The target is CheD 2, a probable chemoreceptor glutamine deamidase from Syntrophus aciditrophicus. The site spans strands rich in aromatic residues, the loops beside them and a helical surface with both hydrophobic and charged side chains.

Target sequence: MNSKAIKPSCEYFLLPGYIFMSPEPYLISTVVGSSVAVALWDADSKLGGMLSFLYPFRESSAESTAIYGNVAITYMVRMFREEGAKKKNLRSQIFGGAESDCCEADQIAHENVKTARSVLKKHGIKVISEDVGGRLGRKIVYNTFQNEALIYKVNTLRNSDWYPYDGQGRQA

The binder is a 127-residue nanobody, starting as: AVQLQASGGGFVQPGGSLRLSCAASGFTFSNYIMGWFRQAPGKEREFVSFINWSGKLTDYADSVKGRFTISRDNSKNTVYLQMNSLRAEDTATYYCAAKSGFVFTESGTTYTEYDYWGQGTQVTVSS

Backbone model:
């Protein structure tokens, strides 16, 4: 039970395919359906961030973007390390990957979660919490100062919160 | 109250150099990304350069790469822009700006919305 939280001075709404990070306390809000969000936190410096990705893996570096899990996670980890974070002090949390009977989103959801686990393990980063799978979408509010997330399970999300999402809100 | 005080502008001939300074107060400077922008009369404000909170990551507009260098001194709450090989098209009001978050998108660029803006300092490059 959290009876007292440090109130972050800033808020950020994280869209799919985005990475956000800051040493300032933030409340980062996001919504995930079949997509996956990963929180990353340096326990030493309190540098925190969150990413959201739609597709699990991309091999080509020429068109690498944060909408792919391997790209997004690798980039954010590199940025933390360049700021002086040590792998042993990094903590991660994985959210999302809701499974649906509708279309190919079910397979993508499973592969997204698998990719997040695999890439974080490859980087030697501890995953301290997961809230993944199931059939409900998630609204997430992540407190970067305390490394704590509030998770609301929801029945209905906008189309832009599910695969396939093109980043412009016109894909259904 | 947040303040960003830009200074160091002036008149200079083409090929000359200037060093801009932006002194910050009212926020934890070392936790903010700092940027420089410029605006000539009748034109849209354009990105010039940014530097992340530690100083290890920088970027520049193509028009100034190789001529301008951004730096910061977190102990003095100050960001700098060293401008060399100045050209007439560098004439503008230069603004410093601060934001607390780093954003990476599918375009691979830093998100351009900044939280705080200075009042600017005029740079005029004329023969």
């Amino acid at each position: 039970m959290n009876s007292k939280a440090i109130k972050p001075s800033c808020e950020y709404f994280l869209l799919p395919g985005y990475i956000f990070m800051s040493p300032e306390p933030y409340l980062i809000s996001t919504v995930v359906g079949s997509s996956v969000a990963v929180a990353l936190w340096d326990a030493d410096s309190k540098l925190g961030g969150m990413l959201s990705f739609l597709y699990p893996f991309r091999e080509s570096s020429a068109e690498s973007t944060a909408i792919y899990g391997n790209v997004a996670i690798t980039y954010m980890v590199r940025m933390f390390r360049e700021e002086g974070a040590k792998k042993k002090n990094l903590r991660s949390q994985i959210f999302g990957g809701a499974e649906s009977d509708c279309c190919e989103a079910d397979q993508i959801a499973h592969e997204n979660v698998k990719t997040a686990r695999s890439v974080l393990k490859k980087h030697g980063i501890k995953v301290i919490s997961e809230d993944v799978g199931g059939r409900l979408g998630r609204k997430i509010v992540y407190n970067t100062f305390q490394n704590e997330a509030l998770i609301y399970k929801v029945n209905t999300l906008r189309n832009s919160d599910w695969y396939p999402y093109d980043g412009q809100g016109r894909q259904a | 109250a947040v303040q960003l005080q830009a200074s160091g502008g002036g008149f200079v001939q083409p090929g000359g150099s200037l060093r801009l300074s932006c002194a910050a107060s009212g926020f934890t400077f070392s936790n903010y990304i700092m940027g420089w922008f410029r605006q000539a009369p009748g034109k849209e404000r354009e990105f010039v350069s940014f530097i992340n909170w530690s100083g290890k990551l920088t970027d520049y507009a193509d028009s100034v790469k190789g001529r301008f260098t951004i730096s910061r001194d977190n102990s003095k709450n100050t960001v700098y822009l060293q401008m060399n090989s100045l050209r007439a098209e560098d004439t503008a009001t230069y603004y410093c700006a601060a934001k607390s978050g780093f954003v990476f998108t599918e375009s691979g660029t830093t998100y351009t919305e900044y939280d705080y803006w200075g009042q600017g300092t005029q740079v005029t490059v004329s023969s």

All structures and binding changes here are computed, and none is measured. Numbering runs sequentially along each chain and follows no antibody scheme.

At the start, CDR3 residues Phe102 and Phe104 pair backbone to backbone with target Met21 and Ile19. CDR2 gathers around target Glu83, and CDR1 rests on target Pro23 and Glu24. Each mutant is made from, and compared with, the parent sequence, meaning the best design so far.

Asn52→Gln/Ser54→Asn lengthens two CDR2 side chains that both hydrogen-bond to target Glu83. The prediction places this mutant level with the parent sequence, which is kept. Gln52 only grazes target Met79 and Glu83, while Asn54 lies against Glu83 and bonds to the backbone of target Glu82. The new contacts may offset the lost ones.

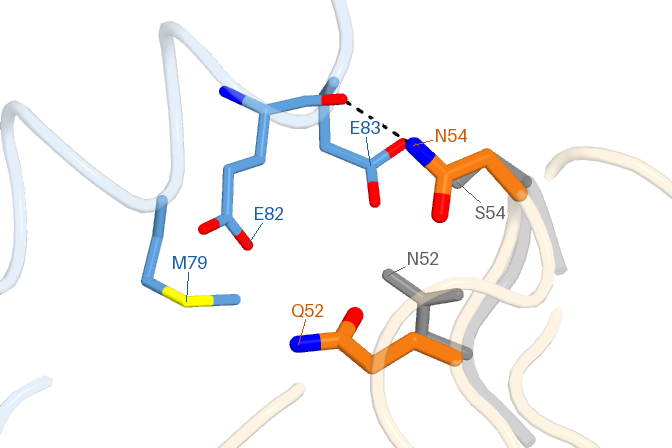
Asn52→Gln/Ser54→Asn, with old side chains gray, new ones orange, and target Met79, Glu82 and Glu83 blue. Only one of the repeated predictions is pictured each time, with dashes for its possible hydrogen bonds; the description keeps to bonds found in a majority of the models.

Phe102→Trp enlarges a ring that contacts target Met21, Tyr75 and Met79. Predicted binding resembles that of the parent sequence, so the mutation is set aside. Trp102 keeps the backbone pairing and both methionine contacts but leaves Tyr75. There seems to be room for the larger ring but little benefit from it.

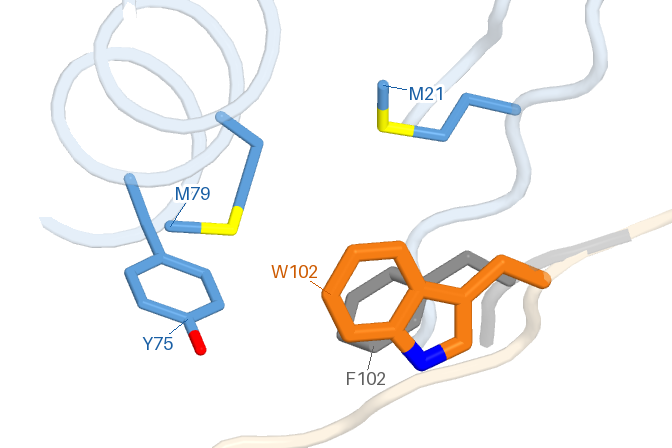
Phe102→Trp beside target Met21, Tyr75 and Met79.

Asn52→Val/Phe102→Ile puts branched aliphatic residues in place of a hydrogen-bond partner of target Glu83 and that same ring. The resulting binder is expected to grip about as firmly as the parent sequence, which stays. Val52 hardly reaches Glu83, and Ile102 retains only its packing and backbone bond with target Met21. This suggests that neither old side chain is essential, although a new salt bridge from binder Glu44 to target Arg170 could mask a loss.

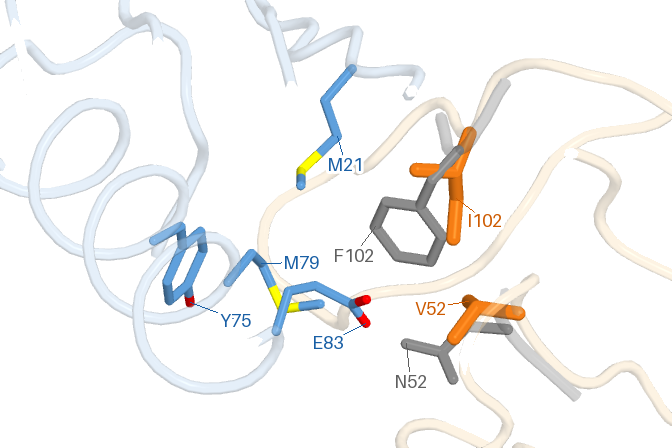
Asn52→Val/Phe102→Ile with target Met21, Tyr75, Met79 and Glu83.

Asn52→Thr/Lys56→Gly changes the asparagine bonded to target Glu83 and a lysine bonded to the backbone of target Glu82. This mutant is predicted to bind more tightly and becomes the parent sequence. Thr52 preserves the bond to Glu83, and Gly56 adds one through its backbone. Glycine's flexibility may help the loop settle around the glutamate, though this comparison alone cannot separate the two mutations.

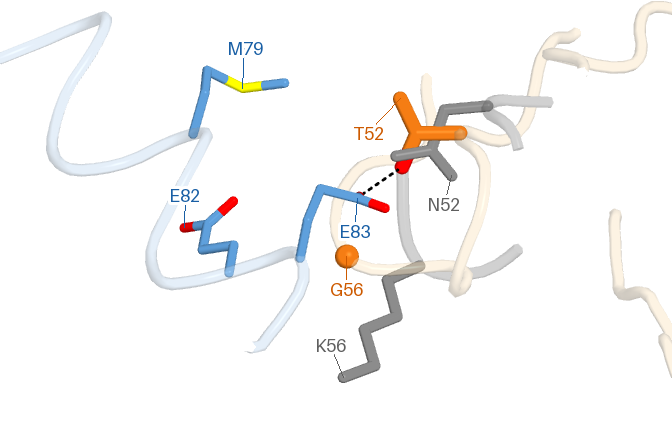
Asn52→Thr/Lys56→Gly near target Met79, Glu82 and Glu83.

Gly101→Leu adds a side chain where CDR3 skims target Phe20, Met21, Ser22 and Tyr26. The calculation puts it far below the parent sequence, and glycine stays. No reliable bound arrangement emerges, so contacts cannot explain the loss. Leucine may fit poorly so close to the paired backbones.

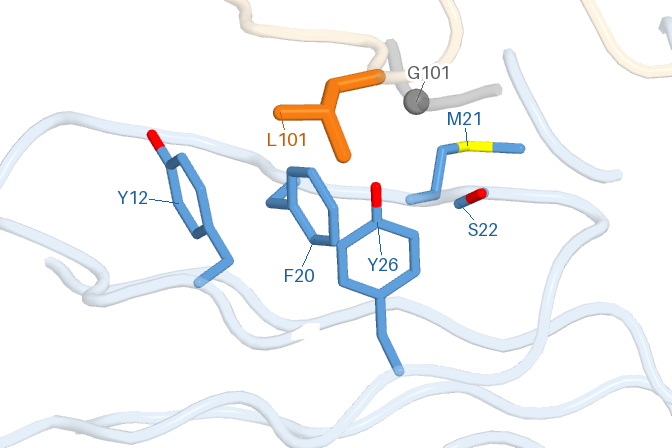
Gly101→Leu with target Tyr12, Phe20, Met21, Ser22 and Tyr26.

Thr52→Asn restores the original residue at a position bonded to target Glu83, leaving binder Gly56 in place. Computed binding trails that of the parent sequence, so threonine is retained. Asn52 also bonds to Glu83, and the contacts do not explain the difference. Threonine itself evidently helps in this loop, perhaps by limiting its motion.

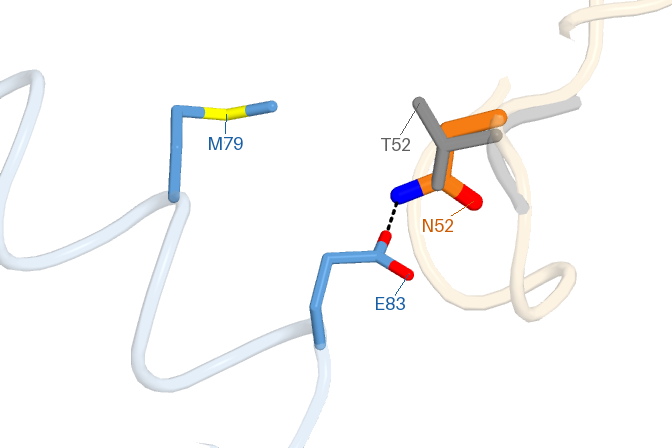
Thr52→Asn beside target Met79 and Glu83.

Ser54→Met replaces a serine that bonds to target Glu83 through both its hydroxyl and its backbone. It yields a binder predicted to grip far more firmly, which becomes the parent sequence. Met54 keeps the backbone bond and packs against Glu83. With other CDR2 groups already bonding to that glutamate, nonpolar contact may be worth more than another hydroxyl.

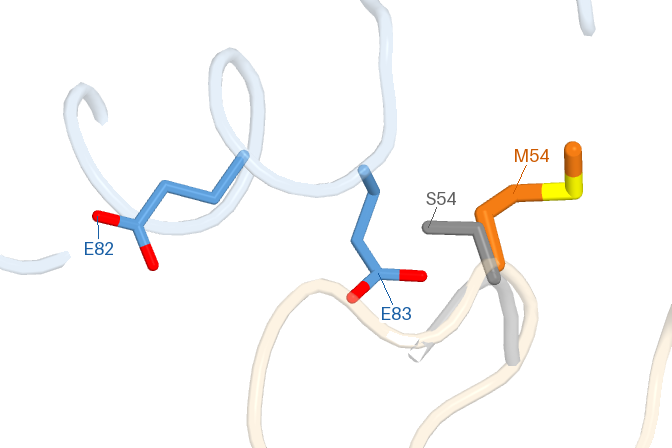
Ser54→Met next to target Glu82 and Glu83.

Trp53→Met removes a ring that spans target Met21, Ser22, Pro23, Leu47 and Glu83. The mutant is modelled as binding less tightly than the parent sequence and is dropped. The nanobody docks differently, with the Met53 backbone bonded to target Glu148. The broad indole probably holds CDR2 between strand and helix in a way a slender chain cannot.

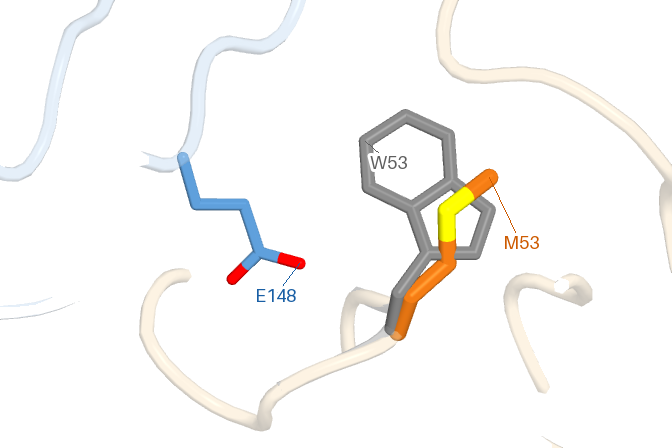
Trp53→Met near target Glu148, with the old binder laid onto the new pose.

Asn31→Lys/Phe104→Asn/Thr112→Met alters CDR1 and CDR3. Asn31 touches target Pro23 and bonds to Glu24, Phe104 lies against target Ile19 and Tyr75, and Thr112 has no lasting contact. The prediction ranks this mutant far below the parent sequence, which stands. Lys31 loses the hydrogen bond, and Met112 still makes no steady contact. Asn104 keeps the backbone pairing and bonds to Tyr75 but no longer packs against Ile19. Lost hydrophobic contact is a plausible cause, though no mutation is isolated.

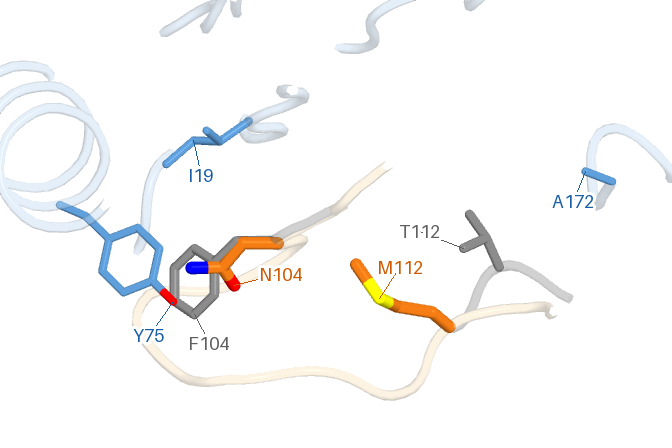
Phe104→Asn/Thr112→Met with target Ile19, Tyr75 and Ala172.

Met54→Lys/Gly101→Gln/Phe102→Trp changes the methionine on target Glu83, the glycine skimming target Phe20, and the ring on target Met21 and Met79. Expected binding is similar to that of the parent sequence, and none of the three is adopted. Lys54 keeps methionine's contacts, Gln101 rests on Phe20, and Trp102 additionally reaches target Ile19 and Tyr75. Binder position 101 can therefore accept a side chain, at least an unbranched polar one in this company, although gains and losses may be cancelling.

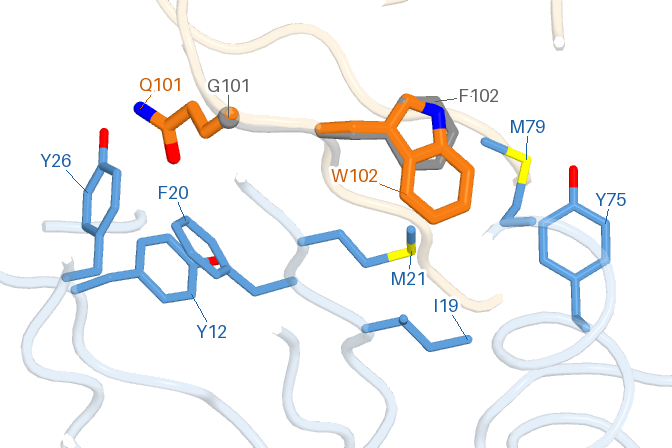
Gly101→Gln/Phe102→Trp among target Ile19, Phe20, Met21, Tyr75 and Met79.

Leu57→Arg/Phe104→Tyr/Glu106→Asn replaces a leucine on target Met79, the ring on target Ile19 and Tyr75, and a glutamate bonded to target Thr65. The result is predicted to hold the target more firmly and becomes the parent sequence. Arg57 still touches Met79 and adds a hydrogen bond to Tyr75 and a salt bridge to target Glu82, despite the like charge of nearby target Arg78. Tyr104 keeps the ring's contacts and adds target Ala66, while Asn106 touches Thr65 without bonding. Arginine's polar contacts may account for part of the gain.

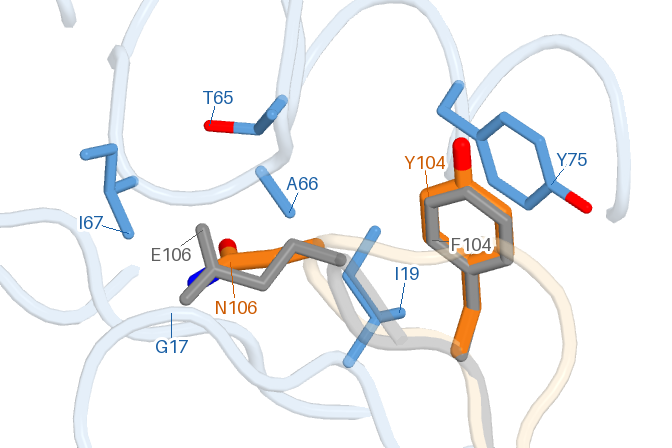
Phe104→Tyr/Glu106→Asn with target Ile19, Thr65, Ala66 and Tyr75.

Asn31→Val/Gly101→Leu removes the amide bonded to target Glu24 and again replaces the glycine near target Phe20 and Tyr26. Computed binding falls far below that of the parent sequence, and both mutations are discarded. Val31 keeps its packing but loses the bond, and Leu101 presses on both aromatic rings. Given its earlier result alone, leucine is the likelier cause, and its added contacts may come at the cost of loop strain.

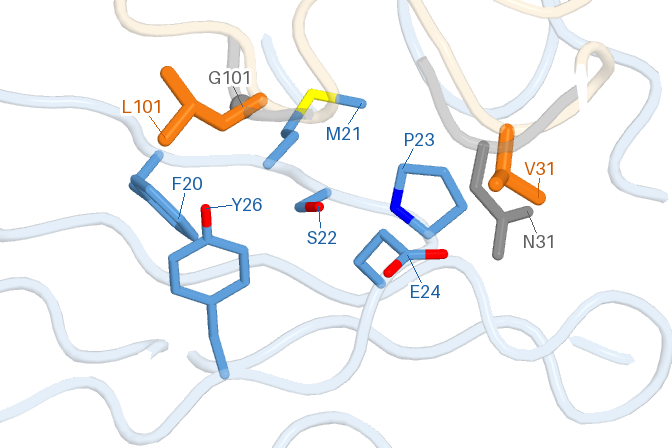
Asn31→Val/Gly101→Leu with target Phe20, Pro23, Glu24 and Tyr26.

Arg57→Val shortens the side chain that reaches target Tyr75, Met79 and Glu82. Predicted binding lags behind that of the parent sequence, so arginine stays. Val57 retains only the Met79 contact. The salt bridge and hydrogen bond appear to outweigh any repulsion from target Arg78.

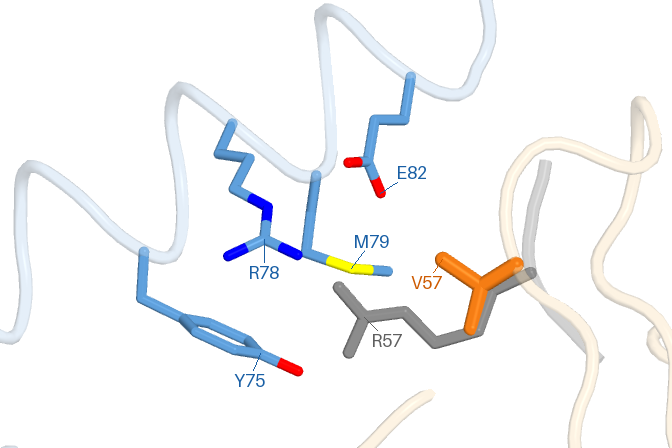
Arg57→Val beside target Tyr75, Arg78, Met79 and Glu82.

Asn31→Trp/Arg57→Tyr substitutes aromatic rings for the polar partners of target Glu24 and Glu82. Modelled binding is weaker than that of the parent sequence, which is unchanged. Trp31 extends its packing to target Pro25 but loses the Glu24 bond, and Tyr57 contacts only target Met79. Extra bulk apparently does not replace polar contacts with these acids, though the loss cannot be divided between the mutations.

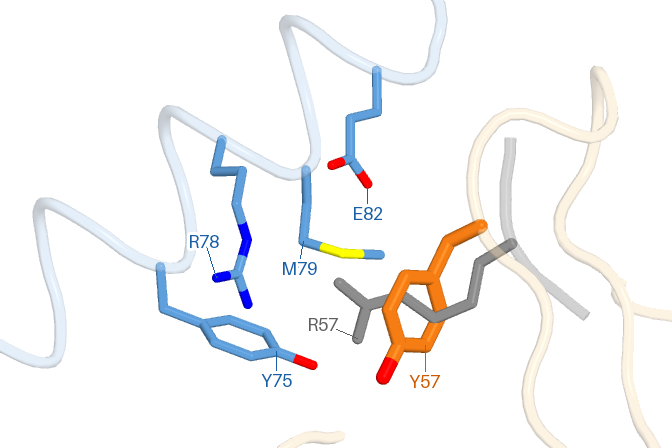
Arg57→Tyr beside target Tyr75, Arg78, Met79 and Glu82.

The highest-ranked design carries Asn52→Thr/Ser54→Met/Lys56→Gly/Leu57→Arg/Phe104→Tyr/Glu106→Asn. It is predicted to bind far better than the starting nanobody, and its interface is modelled with confidence.

Final sequence: AVQLQASGGGFVQPGGSLRLSCAASGFTFSNYIMGWFRQAPGKEREFVSFITWMGGRTDYADSVKGRFTISRDNSKNTVYLQMNSLRAEDTATYYCAAKSGFVYTNSGTTYTEYDYWGQGTQVTVSS

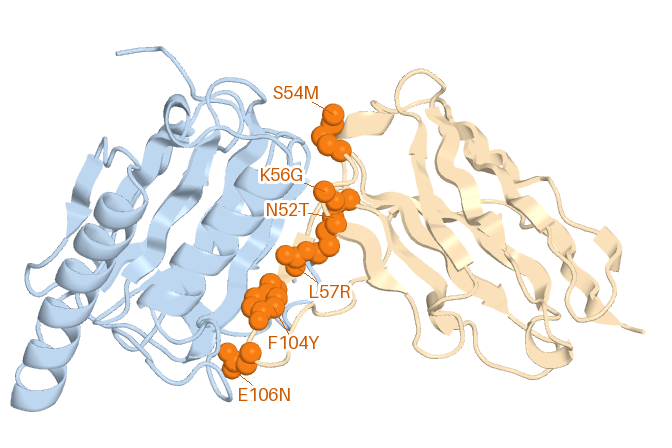
The final complex, with the target pale blue, the binder pale orange and side chains that differ from the start as orange spheres.

The predictions favor a binder whose CDR2 surrounds target Glu83, with hydrogen bonds from Thr52 and the backbones of Trp53, Met54 and Gly56. Binder position 53 suits a broad aromatic ring. Position 54 does much better with methionine than serine, although its packing on Glu83 does not persist in the final model and lysine is tolerated in one combination. Position 57 favors arginine, which can lie along target Met79 while reaching Tyr75 and Glu82.

In CDR3, the favored designs pair the backbones of positions 102 and 104 with the target strand, while Val103 covers target Tyr12, Tyr18 and Phe20. Binder position 102 accepts several hydrophobic side chains. An aromatic ring at 104 and asparagine at CDR1 position 31 are the safer choices, on evidence from combined mutations only. The predictions argue against leucine at 101, where glycine suffices, against methionine in place of Trp53, and against giving up the polar contacts of Arg57 for packing alone.